The target is a nucleotidyltransferase domain-containing protein from Halobacteria.

Target sequence: MRLSETNLRRLRDLCLEHYREEESNIRSIILYGGAAKNFVGDEHEPGDFDLNVFFSDQASISSTHGRPEIIGEYDDLEVEVMRNRVPDGMSVRQYVEAQDSKRWRRIREEPIVCIYPGIKRETWE

Starting nanobody, numbered sequentially along the chain: QVQLQESGGGLVQAGGSLRLSCAVSGIIFSIYTMYWYRQAPGKQRELVAIIGTRGRIAYADSAKGRFTISRDNTKNTVYLQMDNLKPEDTAVYYCNAVTDDDDYWGQGTQVTVSS

Computed backbone of the complex, before any changes:
């Protein structure tokens, strides 16, 4: 099944509800992994939904290191979040480009979809 | 046992300079993204600078043009050169080493900038 913009908006809403006390501090929500590939053209079914959430430095959250946080399920698949605090005055793209770990290298080499504040392909915010 | 040891902090007059170092042992330093954070009394810890394993660098606005992050993989050390220091830069500065699987913190070094 090909993911639609309606599916992405529901994922966005699930994520916004989970972080509702920090919503004003969310700069962007980025879909990556199998679901992002599916949305942009790959016909394989995703096994989960992988999100990077980028917060302003004002947020009372910590950046995720290690395993992602499971925030719920959508369409019977787990929704997994990596949290990232980005300093004020640094763009999300600048922050991401400075990350060189194996996970971040893989993420930058594959399709991404911004789903918050709006749905846009191949952009971080 | 992983150890991150910051040094180079101290008291300096406004307009002065300090060079912070963070010596790292117990890990394969070259595969870690290195961060400098700072925390002033009563404030949240804030990111100052990032240096990736391939040398990609990013700065918070408060650091741009005044601070320079660097690393020496042969000495397992990350540095923060801080120039034109201001009283607002007074904080405890922490280094942080991050991979996909690990997140290690130093104990911090105090920087105090007097007017």
């Amino acid at each position: 099944m090909r993911l639609s913009e309606t599916n992405l908006r529901r994922l966005r809403d699930l994520c916004l509800e989970h972080y509702r006390e920090e919503e004003s501090n969310i700069r962007s929500i980025i879909l990556y992994g199998g679901a992002a590939k599916n949305f942009v053209g790959d016909e394989h079914e995703p096994g989960d939904f992988d999100l990077n959430v980028f917060f302003s430095d004002q947020a009372s959250i910590s950046s995720t290191h290690g395993r992602p946080e499971i925030i719920g399920e959508y369409d019977d698949l787990e929704v997994e979040v990596m949290r990232n605090r980005v300093p004020d005055g640094m763009s999300v793209r600048q922050y991401v480009e400075a990350q060189d770990s194996k996970r971040w290298r893989r993420i930058r080499e594959e399709p991404i979809v911004c789903i918050y504040p709006g749905i846009k392909r191949e952009t971080w915010e | 046992q992983v150890q991150l040891q910051e040094s180079g902090g101290g008291l300096v007059q406004a307009g002065g300079s300090l060079r912070l170092s963070c010596a790292v042992s117990g890990i394969i330093f070259s595969i870690y993204t290195m961060y400098w954070y700072r925390q002033a009394p009563g404030k949240q810890r804030e990111l100052v600078a990032i240096i990736g394993t391939r040398g990609r660098i990013a700065y918070a606005d408060s650091a741009k043009g005044r601070f320079t992050i660097s690393r020496d993989n042969t000495k397992n050390t990350v540095y923060l050169q801080m120039d034109n220091l201001k009283p607002e830069d007074t904080a405890v500065y922490y280094c942080n080493a991050v991979t996909d699987d690990d997140d290690y913190w130093g104990q911090g070094t105090q920087v105090t900038v007097s007017s």

Every structure and binding outcome described here is a computer prediction rather than a measurement.

## Variant 1: Y59V

Y59V, in the binder's CDR2, is expected to hurt binding relative to the starting design, which remains the baseline. Y59 only grazes target M90, yet with valine the nanobody cannot be placed reliably on the target. So faint a contact does not explain the loss.

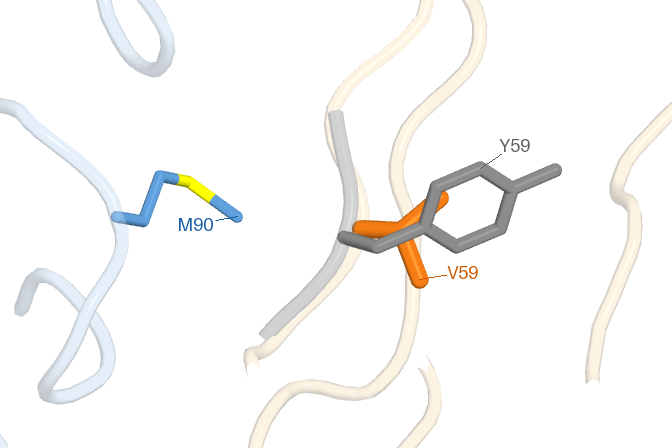
Y59V beside target M90, with the old side chain in gray, the new one in orange and the target in blue. Throughout, dashed lines are the polar contacts of just the one model drawn; the text goes by what most predictions agree on, which may be fewer bonds.

## Variant 2: G52H

The CDR2 edit G52H is expected to hurt. G52 lies just within reach of target A98 and D100, and the histidine variant has no dependable binding position. Glycine has no side chain, so a plausible inference is that the ring needs more room than this spot offers.

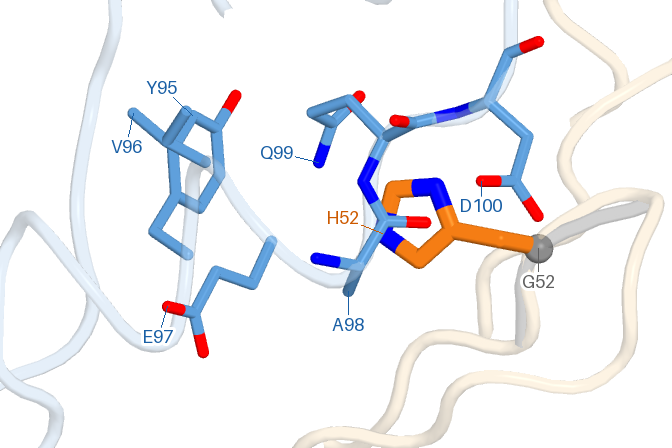
G52H overlaid on the baseline pose, alongside target residues Y95 through D100.

## Variant 3: Y35D + T53K + D100S

Together, Y35D + T53K + D100S are expected to hurt. Each edit replaces a hydrogen-bonding residue: Y35 in CDR1 bonds to target Q99, T53 in CDR2 to target D100, and the binder's own D100, in CDR3, to target S101 and R103. The new complex is too uncertain to read, and with three polar sites changed at once, no single edit can be blamed.

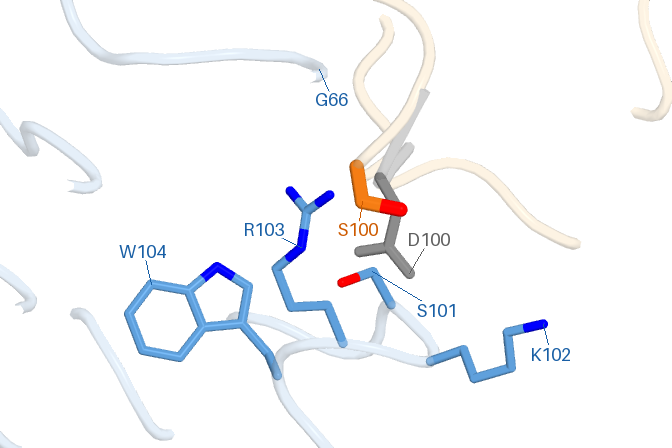
Binder D100S overlaid on the baseline pose, with target G66 and S101 through W104.

## Variant 4: G52T + A58L + D100T

G52T + A58L + D100T is also expected to hurt. In CDR2, it enlarges G52, near target A98, and A58, which rests against target M90. In CDR3, it removes a negative charge beside target R103. Crowding or lost attraction could be responsible, but no trustworthy structure emerges to tell them apart.

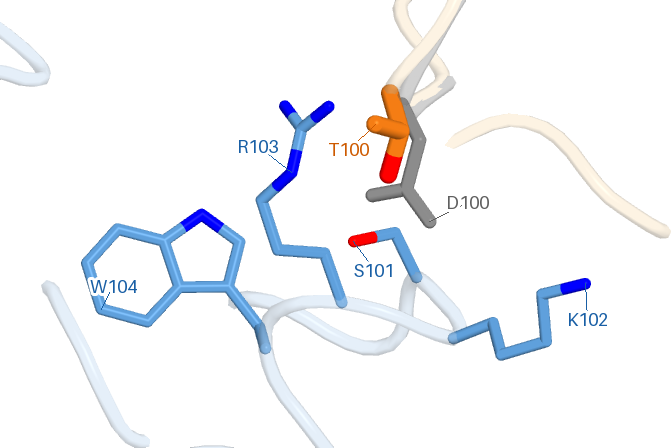
Binder D100T superimposed on the baseline pose, near target S101, K102, R103 and W104.

## Variant 5: I50T

On its own, I50T is expected to hurt. I50 in CDR2 lies against target Y95 and A98, a nonpolar surface well suited to isoleucine. With threonine, the binder's placement becomes uncertain. A smaller, more polar side chain probably covers this patch less well.

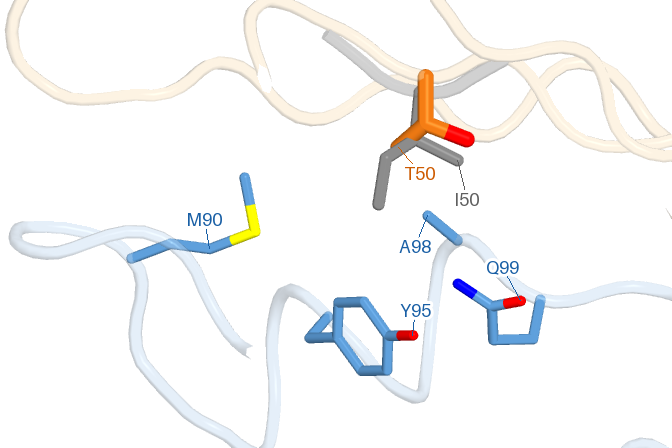
I50T laid onto the baseline pose, among target M90, Y95, A98 and Q99.

## Variant 6: V98L + D100L

Changing CDR3 with V98L + D100L is expected to hurt. Binder V98 normally touches target H65, while binder D100 hydrogen-bonds to target S101 and R103. Leucine resembles aspartate in shape, but its side chain offers neither charge nor hydrogen bonds. That may matter here, although the new contacts are unresolved and either edit could contribute.

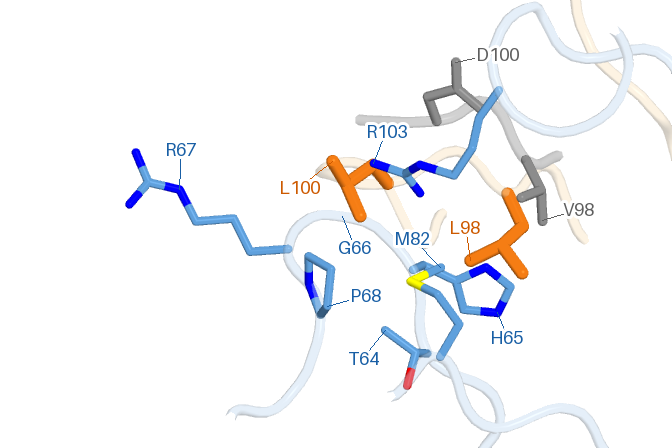
V98L + D100L overlaid on the baseline pose, with target residues including H65, G66 and R103.

## Variant 7: G52M + T53Q + G55N

The CDR2 combination G52M + T53Q + G55N is expected to hurt. All three original residues sit by target D100: the glycines brush it, and T53 hydrogen-bonds to it through both backbone and side chain. No convincing complex is predicted after the change. Larger side chains may crowd this turn, or the loop may need backbone angles that glycine adopts most easily.

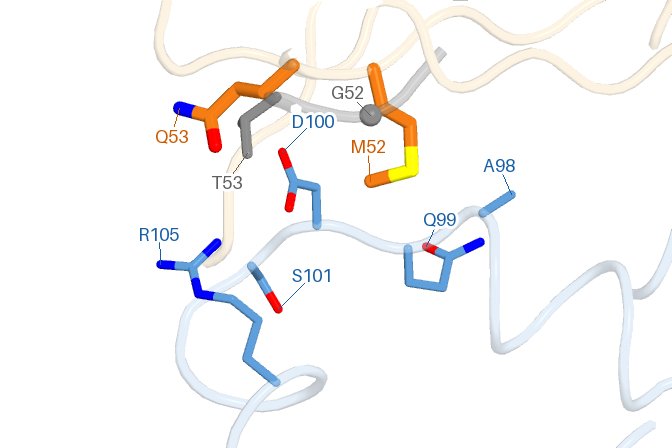
G52M and T53Q with target A98, Q99, D100, S101 and R105.

## Variant 8: R56G

R56G is expected to make little difference, and it is not carried forward. R56 in CDR2 lies against target E97 and hydrogen-bonds to its backbone, but also sits near the positive charge of target R108. G56 merely skims target A98, while framework Q44 gains packing against target R85. The lost contacts may be dispensable, or offset by reduced repulsion and the new packing.

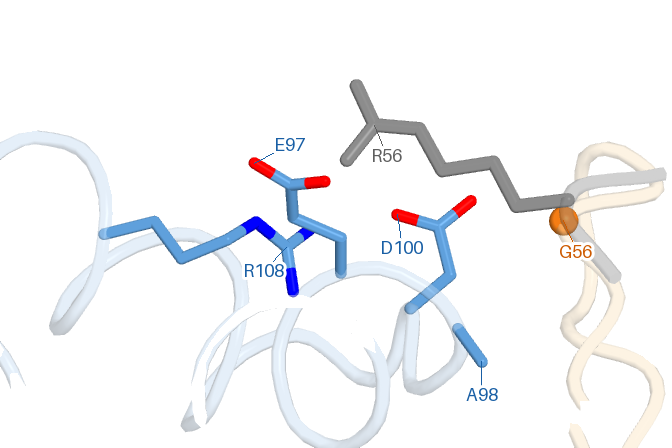
R56G near target E97, A98, D100 and R108.

## Variant 9: I50T + D102E + D103E

I50T + D102E + D103E is expected to hurt. In the baseline's CDR3, D102 has no consistent partner and D103 leans on target H65. Glutamate keeps their charge and extends their reach, but the variant's contacts cannot be assigned. Since I50T, facing target Y95 and A98, is unfavorable alone, this result says little about the glutamates.

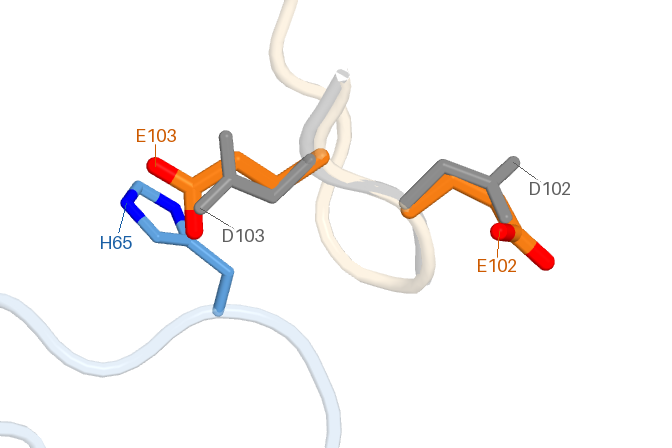
D102E and D103E superimposed on the baseline pose, beside target H65.

## Variant 10: V98L

Taken alone, V98L is expected to hurt. Binder V98 sits against target H65, and leucine leaves the binding arrangement unclear. Leucine adds a carbon and branches farther from the backbone, so its shape may fit poorly here. The loss in variant 6 therefore cannot be pinned on D100L.

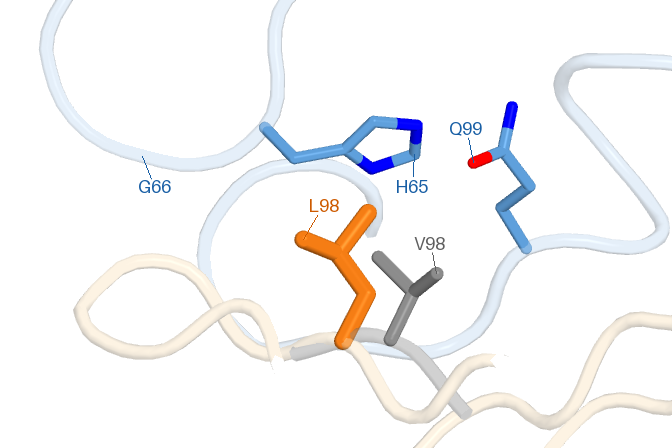
V98L with target H65, G66 and Q99.

## Variant 11: G55D + A58G

The pair G55D + A58G is expected to hurt. G55D brings a negative charge near target D100, and A58G removes the methyl group that meets target M90. Repulsion and lost nonpolar contact are both reasonable explanations, but the predicted complex is too uncertain to confirm either.

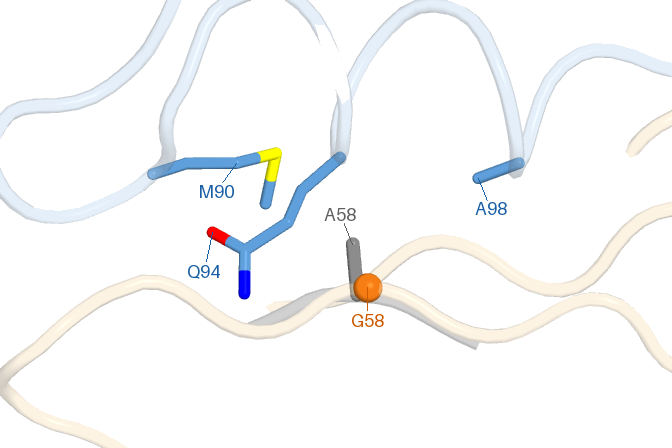
A58G beside target M90, Q94 and A98.

## Variant 12: Y35V + D100P

Introducing Y35V + D100P is expected to hurt. Valine cannot reproduce the hydrogen bond from binder Y35 to target Q99. Proline removes the carboxylate near target S101 and R103, and also restricts the CDR3 backbone. The binder finds no well-defined position, and either edit could be the cause.

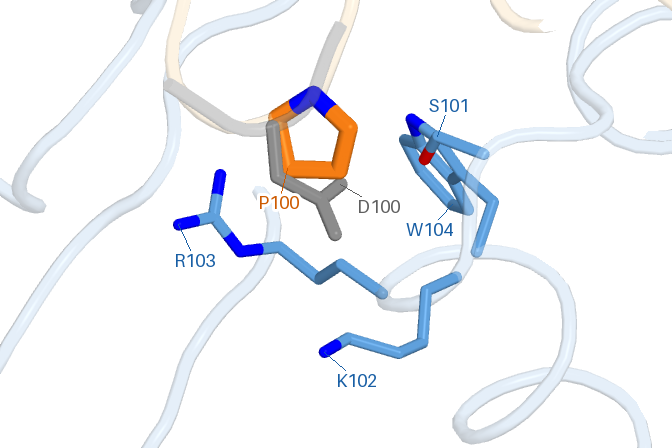
Binder D100P laid onto the baseline pose, near target S101 through W104.

## Variant 13: T33A

In CDR1, T33A is expected to hurt. T33 makes only glancing contact with the target stretch from A98 to S101, and the alanine variant gives no reliable complex. These light contacts offer little explanation, though threonine's hydroxyl or branched shape may support the local fit.

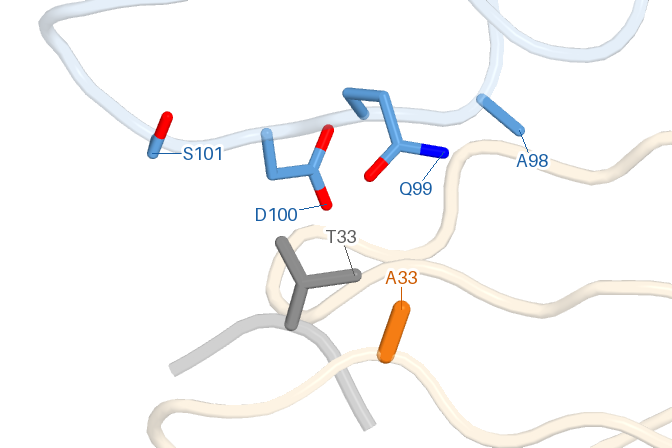
T33A facing target A98, Q99, D100 and S101.

## Variant 14: T99D

In CDR3, T99D is expected to help greatly, and this variant becomes the baseline. Binder T99 has no persistent target contact, and D99 only brushes target S101, so direct contact hardly accounts for the gain.

The larger changes occur elsewhere. Binder D101 forms a salt bridge with target R103, binder T33 hydrogen-bonds to the backbone of target D100, and binder Q44 settles against target R85. Binder R56 loses its bond to the backbone of target E97. The new aspartate may reshape CDR3, or its charge may complement the nearby target K102 and R103.

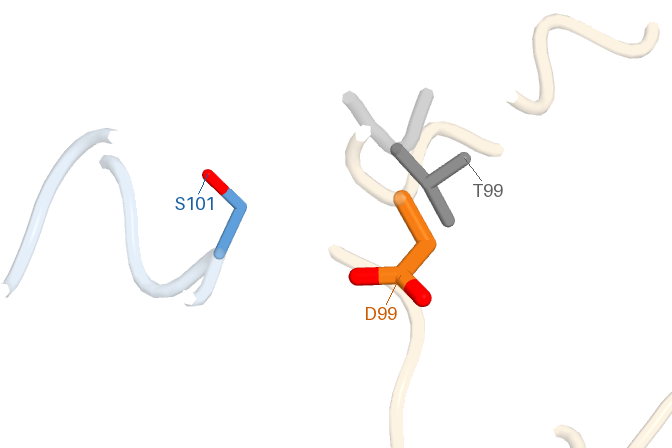
T99D beside target S101.

## Variant 15: T53S + Y59L

Added to the T99D baseline, T53S + Y59L is expected to help, and both CDR2 edits are kept. S53 retains the backbone hydrogen bond to target D100 but lacks threonine's side-chain bond and packing in this model. Binder R54 also loses a salt bridge to that aspartate. L59, like the tyrosine before it, lightly touches target G89 and M90.

The contacts do not explain the improvement, and neither edit is tested alone. The contrast with Y59V does show why one unfavorable substitution should not rule out a position.

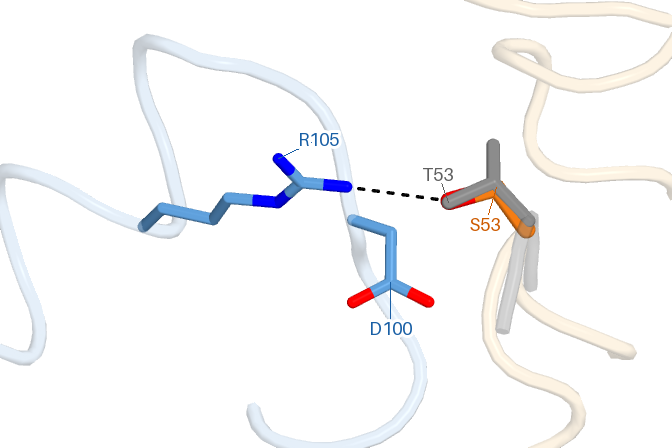
T53S with target D100 and R105.

## Variant 16: V98Q + D101T + D103S

The CDR3 combination V98Q + D101T + D103S is expected to help, and all three edits join the baseline. Binder Q98 stays against target H65, while S103 keeps its position's packing on that histidine and adds a backbone hydrogen bond to it. Unedited binder D102 gains a backbone bond to H65 too. T101 gives up the salt bridge to target R103 and only grazes H65.

Farther away, binder T33 and L47 gain packing against target Q99 and M90, respectively, while target R85 loses its packing with binder Q44 and its bond to the backbone of binder R45. A closer fit around target H65 may outweigh these losses, but the credit belongs to the edits as a group.

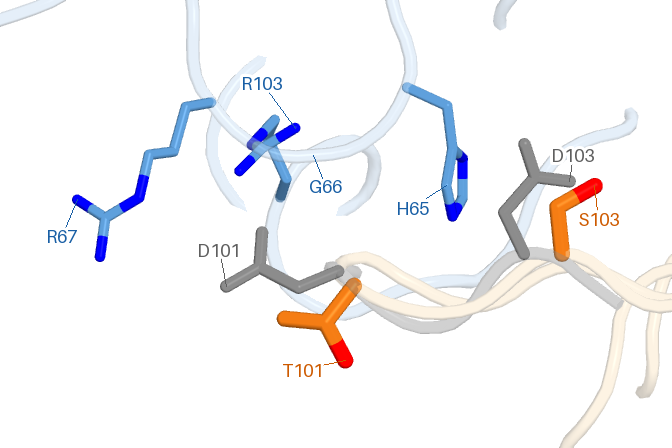
D101T and D103S with target H65, G66, R67 and R103.

## The resulting design

The best design carries T53S + Y59L + V98Q + T99D + D101T + D103S. It is predicted to bind far better than the starting nanobody, and its interface is modelled with confidence.

Final sequence: QVQLQESGGGLVQAGGSLRLSCAVSGIIFSIYTMYWYRQAPGKQRELVAIIGSRGRIALADSAKGRFTISRDNTKNTVYLQMDNLKPEDTAVYYCNAQDDTDSYWGQGTQVTVSS

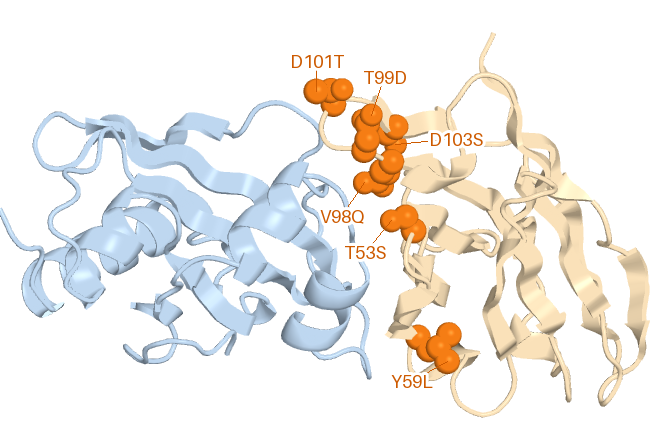
The whole final complex, with the target in pale blue, the binder in pale orange and the side chains that differ from the start as orange spheres.

## What this target wants from a binder

The predictions favor nonpolar cover for target P87, M90, Y95 and A98, supplied by binder L47, I50, A58 and A60. Isoleucine at position 50 has the most direct support. At the edge of this patch, framework D61 and K64 hydrogen-bond to the backbones of target D88 and G89, and Q44 bonds to target R85.

Along target A98 to D100, they favor hydrogen-bonding groups and a compact CDR2 turn. Binder Y35 bonds to target Q99, G52 to the backbone of target A98, and T33, S53 and the R54 backbone to target D100. Glycine suits position 52, and a small hydroxyl side chain suits position 53. Binder R56 ends with a salt bridge to target E97, although it appears dispensable in the starting design.

In CDR3, they favor aspartate at binder positions 99 and 100. D99 gives the only gain traced to a single edit, apparently indirectly, while D100 engages target S101, K102 and R103. Negative charge is not needed throughout the loop: the best design has neutral T101 and meets target H65 through Q98, S103 and the D102 backbone.

The predictions argue against T33A, I50T, G52H, Y59V and V98L, each unfavorable alone in the starting design. They also suggest caution in replacing binder Y35, G55, A58 or D100, although that evidence comes only from combined edits.